Mutating a nanobody against a rubrerythrin diiron-binding domain

The target is a rubrerythrin diiron-binding domain-containing protein from Bacillaceae: MYYYYSRNQQQAVDELIKQMKGAIDGEYSAVKCYEKLARMAPNDQERERILEIRNDEIKHFTELVKLYSGIFGRDPKPELIEECPDEYELGLEAAIIDEQNTVDKYLTIADHAANTAVKQFFTRAAKDEQNHAVWFLYLWIKNK

The starting binder is a nanobody: EVQLVESGGGLVQAGGSLRLSCVASGIEVSVNDFAWYRQPPGNERDWVATIGIGGTDYADSVKGRFTVSRDNAKNTLYLQMNSLEPEDTATYYCWDIIDRIWGQGTLVTVSS

Predicted structure:
């Protein structure tokens, strides 16, 4: 029984694969984008804040890949899914929106997750993303 | 086009020391996470050490003998290996954790 999936169970597994792959790609894209944002920052204080946020995204990425590989038995190939703006203020604005959208997305995944490790990861990651959105908003306001 | 190039491998007697280098291009070692792995002859690849945001971490089998570090100016990672044992014989690889890119590897042979 545990080794056999009904049609409904297979649909749930396929959805989880898609959700976790999307999260991996999102975290990967954020890691690349926030490195770019940090290089565009007007001073050391803003740069260091962006790098701290980016470090959380690296941790999210690393844990997600480990969870994905452990659950599905194969390594994901991360893909860039967004273009990062070439202008600092536009990049901060895009980051605010992305982080806010990700909070809801991660909480939805956590609410429906049967796997305890998956639920715990997405619950904690959503809190981090909310914290990041507040920091990016603060930086965006300072540069108005 | 991230590239990682390992060097510094060779033949060394048990109890000896060796320092491996991993030169990165297309990625900044100062703000990214990397790992060292090794593949003993005829065996699977084993994790050795990680260097990154959270600091460093080591496999139990190398703890106290191996040290990982980086030189940001040279964009280079190092693996300092002391008190080498014959079971340390392997091809050593550096690994770009985020981009999931391997270097070509460098062979370390530890003789009795």
């Amino acid at each position: 029984m545990y080794y056999y999936y009904s049609r409904n169970q297979q649909q749930a597994v396929d959805e989880l694969i898609k959700q976790m792959k999307g999260a991996i790609d999102g975290e990967y894209s954020a890691v690349k984008c926030y490195e770019k944002l940090a290089r565009m920052a007007p001073n050391d204080q803003e740069r260091e804040r962006i790098l701290e946020i980016r470090n959380d995204e690296i941790k999210h990425f690393t844990e997600l890949v480990k969870l994905y590989s452990g659950i599905f038995g194969r390594d994901p190939k991360p893909e860039l899914i967004e273009e990062c703006p070439d202008e600092y203020e536009l990049g901060l604005e895009a980051a605010i929106i992305d982080e806010q959208n990700t909070v809801d997305k991660y909480l939805t995944i956590a609410d429906h997750a049967a796997n305890t490790a998956v639920k715990q990861f997405f619950t904690r990651a959503a809190k981090d993303e909310q914290n990041h959105a507040v920091w990016f908003l603060y930086l965006w306001i300072k540069n108005k | 086009e991230v590239q990682l190039v390992e060097s510094g491998g060779g033949l060394v007697q048990a109890g000896g020391s060796l320092r491996l280098s991993c030169v990165a291009s297309g990625i900044e070692v100062s703000v990214n996470d990397f790992a060292w792995y090794r593949q003993p002859p005829g065996n699977e690849r084993d994790w050795v050490a990680t260097i990154g945001i959270g600091g460093t971490d080591y496999a139990d089998s190398v703890k106290g003998r191996f040290t990982v570090s980086r030189d940001n100016a040279k964009n280079t990672l190092y693996l300092q290996m002391n008190s080498l044992e014959p079971e340390d014989t392997a091809t050593y690889y550096c690994w770009d954790i985020i981009d999931r890119i391997w270097g070509q590897g460098t062979l370390v042979t530890v003789s009795s």

Numbering runs sequentially along each chain. Every structure and binding outcome here is computed, and none is measured.

The site is a helical face with an adjoining loop. In CDR1, binder Val31 rests on target Leu51, and its backbone and binder Asn32 hydrogen-bond to target Arg54. In CDR2, binder Ile53 meets target Asn55. In CDR3, binder Ile98 lies against target Tyr28, Ile58 and Phe61, while binder Asp99 engages target Tyr28 and Lys32. Binder Arg100 reaches the target loop at Asp75 and Pro78.

All mutations are in the binder. Each variant is made from and compared with the reference, the best design up to that point.

1. Provided R100D is present, the binder's hold on the target is predicted to loosen greatly. Binder Arg100 forms a salt bridge with target Asp75 and leans on Pro78, whereas the variant has no reliable pose. Aspartate probably substitutes repulsion for attraction. The starting design remains the reference.

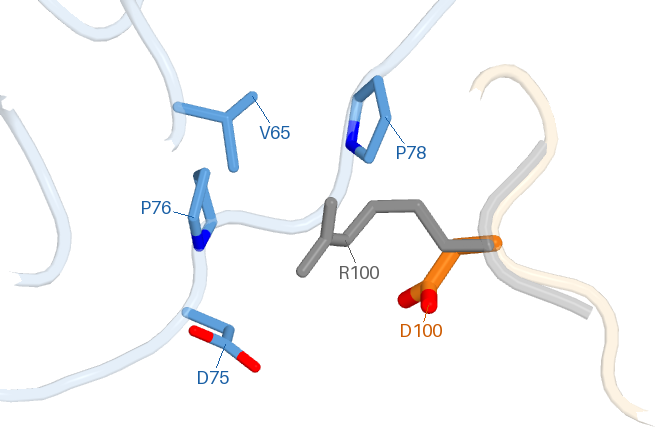
R100D on the reference pose near target Asp75 and Pro78, with the old side chain gray, the new one orange and target residues blue. Dashes in these pictures mark polar contacts in a single prediction; the text follows the consensus of the predictions, so the two can differ.

2. The predicted affinity of the G52F variant comes out ahead. Binder Gly52 has no lasting contact, but phenylalanine lies against target Asn55, Ile58 and Lys59, plausibly burying more nonpolar surface. The pose also shifts. Binder Asp33 now pairs with target Arg54 and touches Ile58, binder Ile53 moves from target Asn55 to Leu51, and binder Val31 and Asn32 lose their hydrogen bonds to target Arg54. This variant becomes the reference.

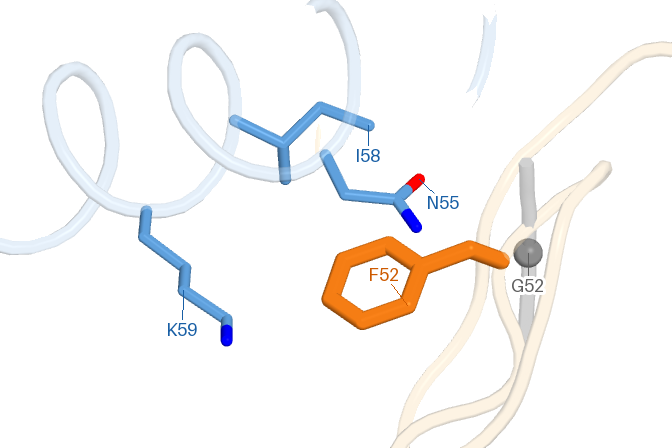
G52F beside target Asn55, Ile58 and Lys59, with the earlier binder laid onto the new pose.

3. F52N modifies the same position, and predicted affinity holds about steady. Asparagine gives up the ring's contacts, and another shift breaks the salt bridge between binder Asp33 and target Arg54. In return, hydrogen bonds re-form from binder Val31 and Asn32 to target Arg54, and from binder Asp99 to target Tyr28. These may compensate, although the starting design has them too, so contacts explain the tie only partly. The reference keeps Phe52.

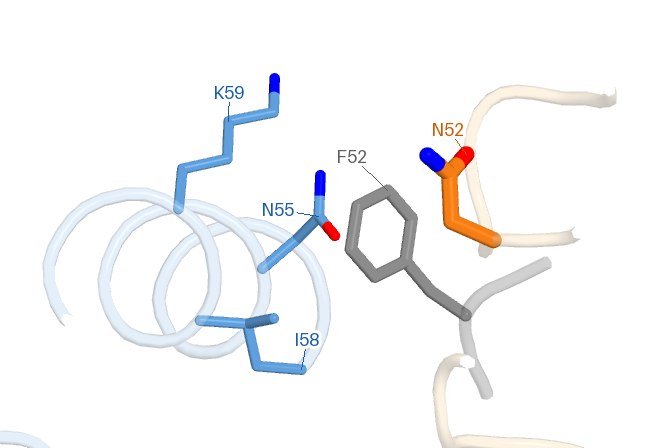
F52N beside target Asn55, Ile58 and Lys59.

4. If F52H+I98M+R100K is engineered into the binder, the target is expected to find it a far looser partner. No dependable pose emerges. In the reference, binder Phe52 covers target Ile58 and its neighbours, binder Ile98 fits against target Tyr28, Val31 and Phe61, and binder Arg100 contacts target Phe61 and Asp75. The replacements keep some chemical resemblance but change shape, and their effects cannot be separated. None is retained.

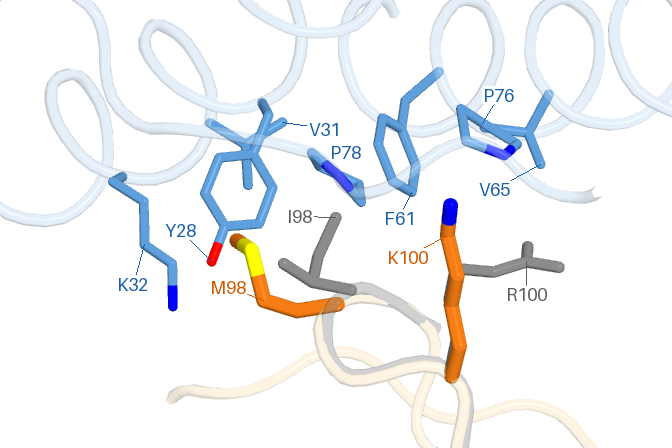
I98M and R100K on the reference pose near target Tyr28, Val31, Phe61 and Pro78.

5. With F52I+D57N+I97T present, the modelled hold loosens sharply. The variant cannot be placed with confidence. It removes the ring at binder position 52, neutralizes binder Asp57, which pairs with target Lys59, and makes binder Ile97, a contact of target Ile58, smaller and more polar. Any of these could contribute, and the reference stands.

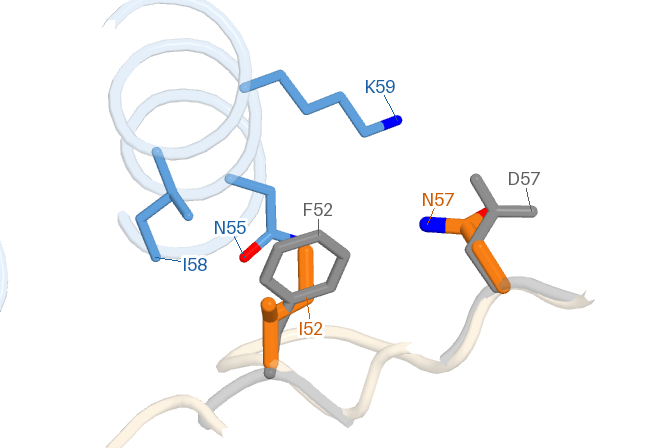
F52I and D57N on the reference pose near target Asn55, Ile58 and Lys59.

6. Set against the reference, the V31F variant comes out far behind in computed affinity. Binder Val31 only grazes target Glu35 and Arg54, yet phenylalanine leaves no convincing pose. The ring may be too bulky for this position. Valine stays.

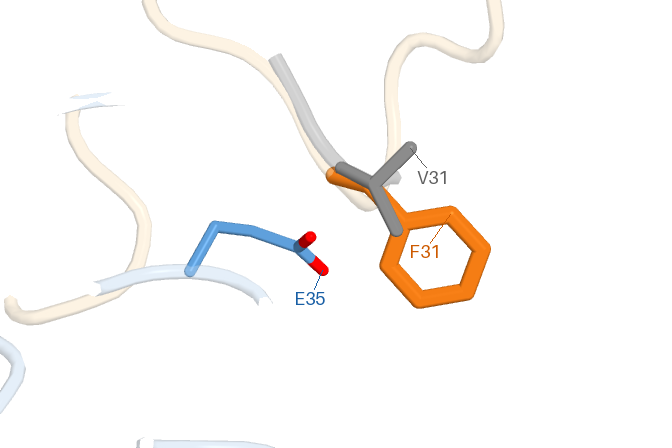
V31F on the reference pose near target Glu35.

7. When the binder is modified through I53A, its predicted affinity falls. Binder Ile53 sits against target Leu51, while alanine just brushes Leu51 and Arg54. A methyl group is probably too short to cover this hydrophobic spot, and the mutation is dropped.

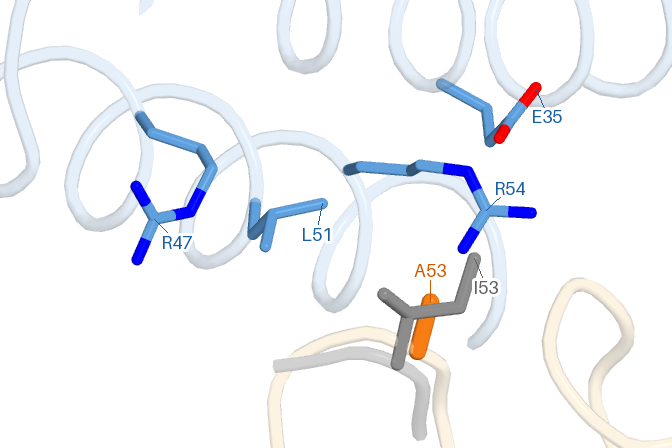
I53A near target Leu51 and Arg54.

8. If G54N is introduced, the target is predicted to find the binder a tighter partner. Binder Gly54 scarcely reaches target Leu51 and Asn55. Asparagine rests on Leu51 and hydrogen-bonds to target Glu48 and Asn55. An amide can both donate and accept hydrogen bonds, which seems to suit this polar stretch of helix. The variant becomes the reference.

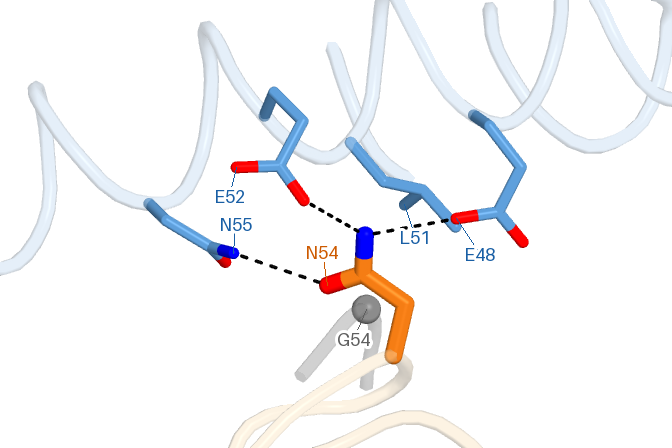
G54N among target Glu48, Leu51 and Asn55.

9. Provided D33G+I53M+D99N is present, the hold is expected to tighten greatly. Binder Gly33 gives up aspartate's salt bridge to target Arg54 and only skims Ile58. Binder Met53 keeps target Leu51, trades Glu35 for Glu52 and Asn55, and hydrogen-bonds to Asn55 through its backbone. Binder Asn99 holds target Lys32 by a hydrogen bond instead of a salt bridge.

Elsewhere, binder Val31 returns to target Leu51 and, with binder Asn32, bonds to target Arg54 again. Binder Phe52 leaves target Asn55, and binder Asn54 leaves target Glu48. A better overall fit may outweigh the lost charge pairs, but no single mutation can be credited. All three enter the reference.

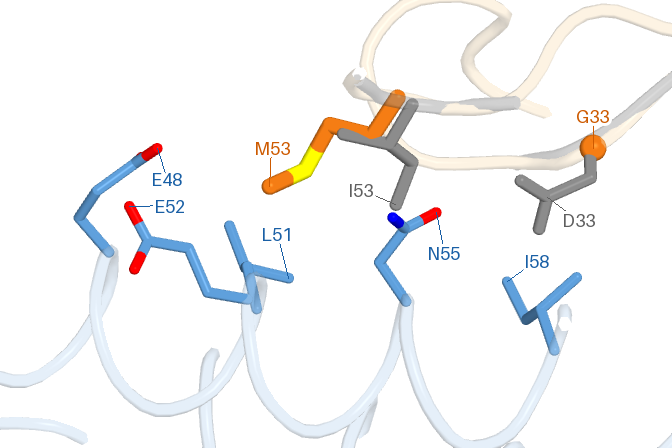
I53M and D33G near target Leu51, Glu52, Asn55 and Ile58, with the earlier binder laid onto the new pose.

10. The R100D variant of this reference comes out far behind in predicted affinity. Binder Arg100 again contacts target Asp75 and Pro78, and aspartate again yields no reliable pose. The gains elsewhere apparently cannot offset like charges here, so arginine stays.

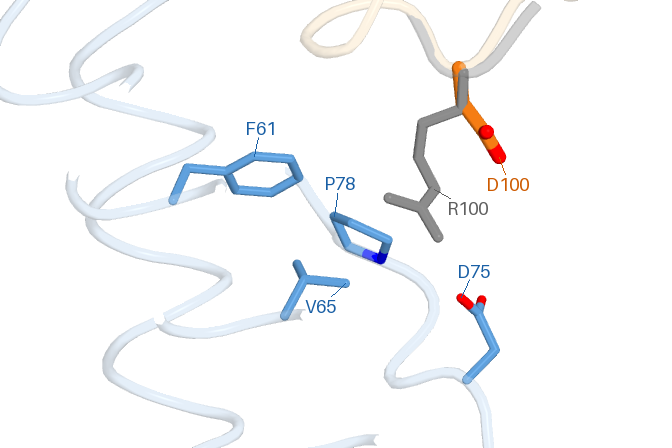
R100D on the reference pose near target Phe61, Asp75 and Pro78.

11. With the binder modified through G33E+F52I+I97L, computed affinity falls steeply. The nanobody adopts a different pose. In the reference, binder Gly33 lies near target Ile58, binder Phe52 covers target Ile58, Lys59 and Thr62, and binder Ile97 meets target Phe61. In the variant, Glu33 and Ile52 find no stable partner, and Leu97 only grazes target Tyr5. The cause is not isolated, and the set is discarded.

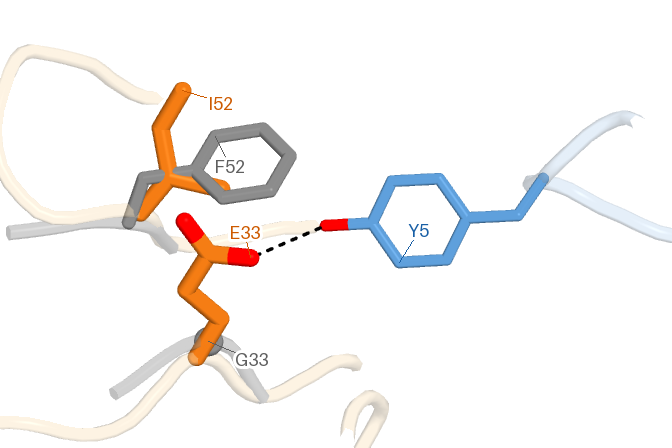
F52I and G33E with target Tyr5, the earlier binder laid onto the new pose.

12. If N32G is engineered in, the target is expected to find the binder a much looser partner. Binder Asn32 hydrogen-bonds to target Arg54, whereas glycine makes only glancing contact with Arg54 and Ile58. That bond appears important in this pose, and glycine may also make CDR1 more flexible. Asparagine is kept.

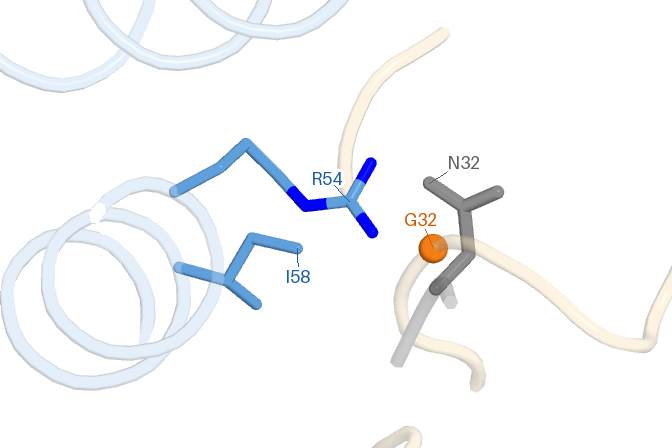
N32G beside target Arg54 and Ile58.

13. Provided R100L is present, the predicted hold loosens greatly. Leucine still touches target Pro78 but cannot pair with Asp75. Binder Ile98 loses its packing with target Tyr28 and Phe61, instead meeting Lys32 and making a backbone hydrogen bond to Tyr28. Binder Val31 leaves target Leu51. Together with the aspartate variants, this suggests that arginine's salt bridge helps position the wider interface. The reference is unchanged.

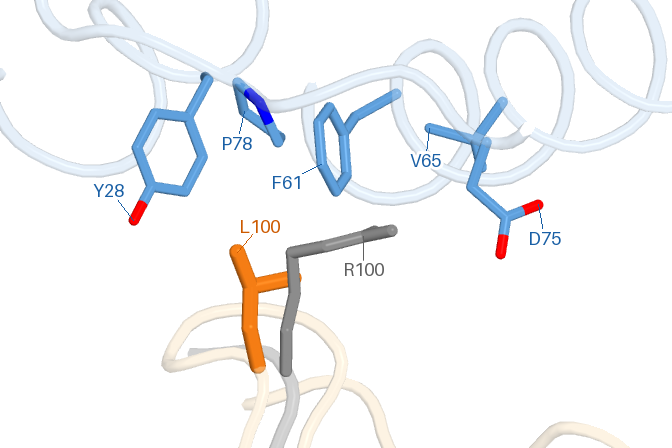
R100L near target Phe61, Asp75 and Pro78.

14. The modelled affinity of the E28D+V31I+N54S variant comes out about even. Binder position 28 has no persistent contact with either side chain. Binder Ile31 preserves valine's contacts with target Leu51 and Arg54 and adds Glu35. Binder Ser54, like asparagine, hydrogen-bonds to target Asn55 and Lys59, now partly through backbone atoms. Similar contacts probably account for the similar result, and the reference stays.

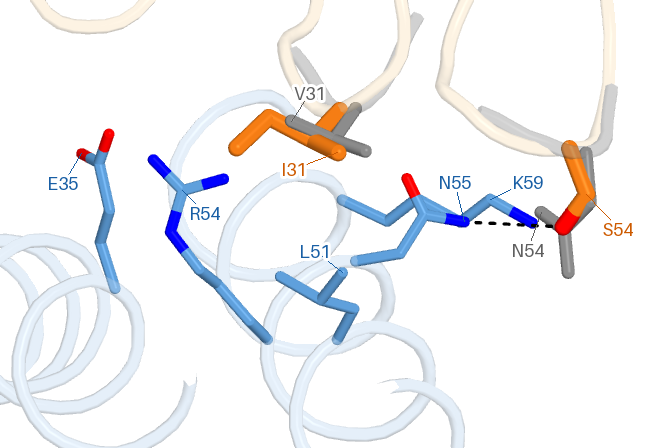
V31I and N54S near target Glu35, Leu51, Arg54, Asn55 and Lys59.

15. When F52Y modifies the binder, predicted affinity holds roughly steady. Tyrosine keeps the ring against target Ile58 and Lys59 but loses Thr62, and its hydroxyl gains no hydrogen bond to the target. Phenylalanine is retained.

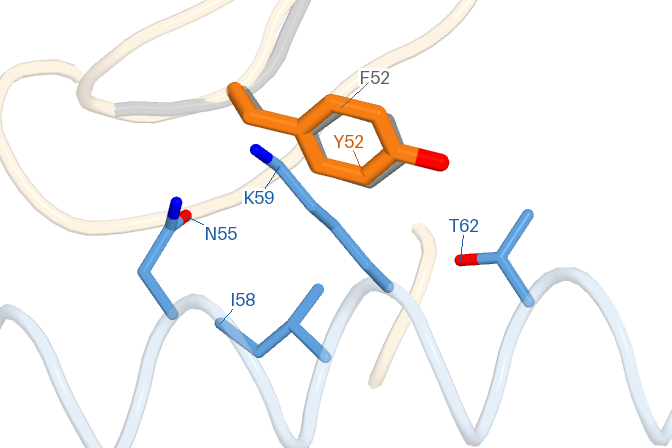
F52Y beside target Ile58, Lys59 and Thr62.

The best design is variant 9, which carries D33G+G52F+I53M+G54N+D99N. It has a confidently modelled interface and is predicted to bind far better than the start.

Its sequence is: EVQLVESGGGLVQAGGSLRLSCVASGIEVSVNGFAWYRQPPGNERDWVATIFMNGTDYADSVKGRFTVSRDNAKNTLYLQMNSLEPEDTATYYCWDIINRIWGQGTLVTVSS

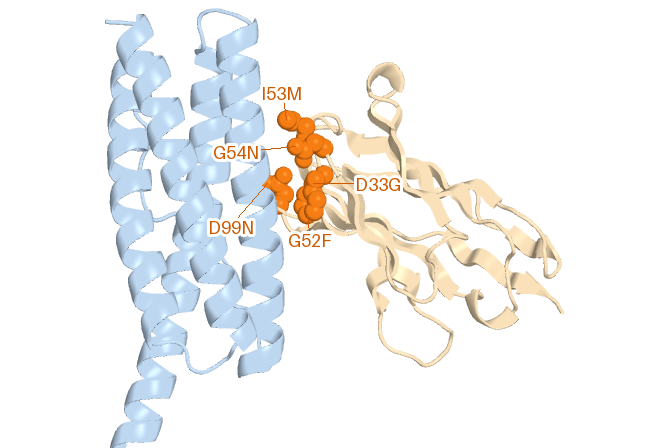
The final complex, with the target pale blue, the binder pale orange and side chains that differ from the start as orange spheres.

Against this target, the predictions favor a binder with Arg100 paired to target Asp75 and Asn32 hydrogen-bonded to target Arg54. Between these anchors, binder Ile97 and Ile98 cover the hydrophobic patch around target Phe61, although neither is varied alone. In CDR2, they favor an aromatic ring at position 52 over target Ile58 and Lys59, though asparagine ties in an earlier design. Position 53 suits a sizeable hydrophobic side chain on target Leu51, and position 54 a small polar one near target Asn55. Binder position 31 suits a modest aliphatic residue, while Gly33 and Asn99 are supported only together with Met53.

The predictions disfavor aspartate or leucine at binder position 100, glycine at 32, phenylalanine at 31 and alanine at 53.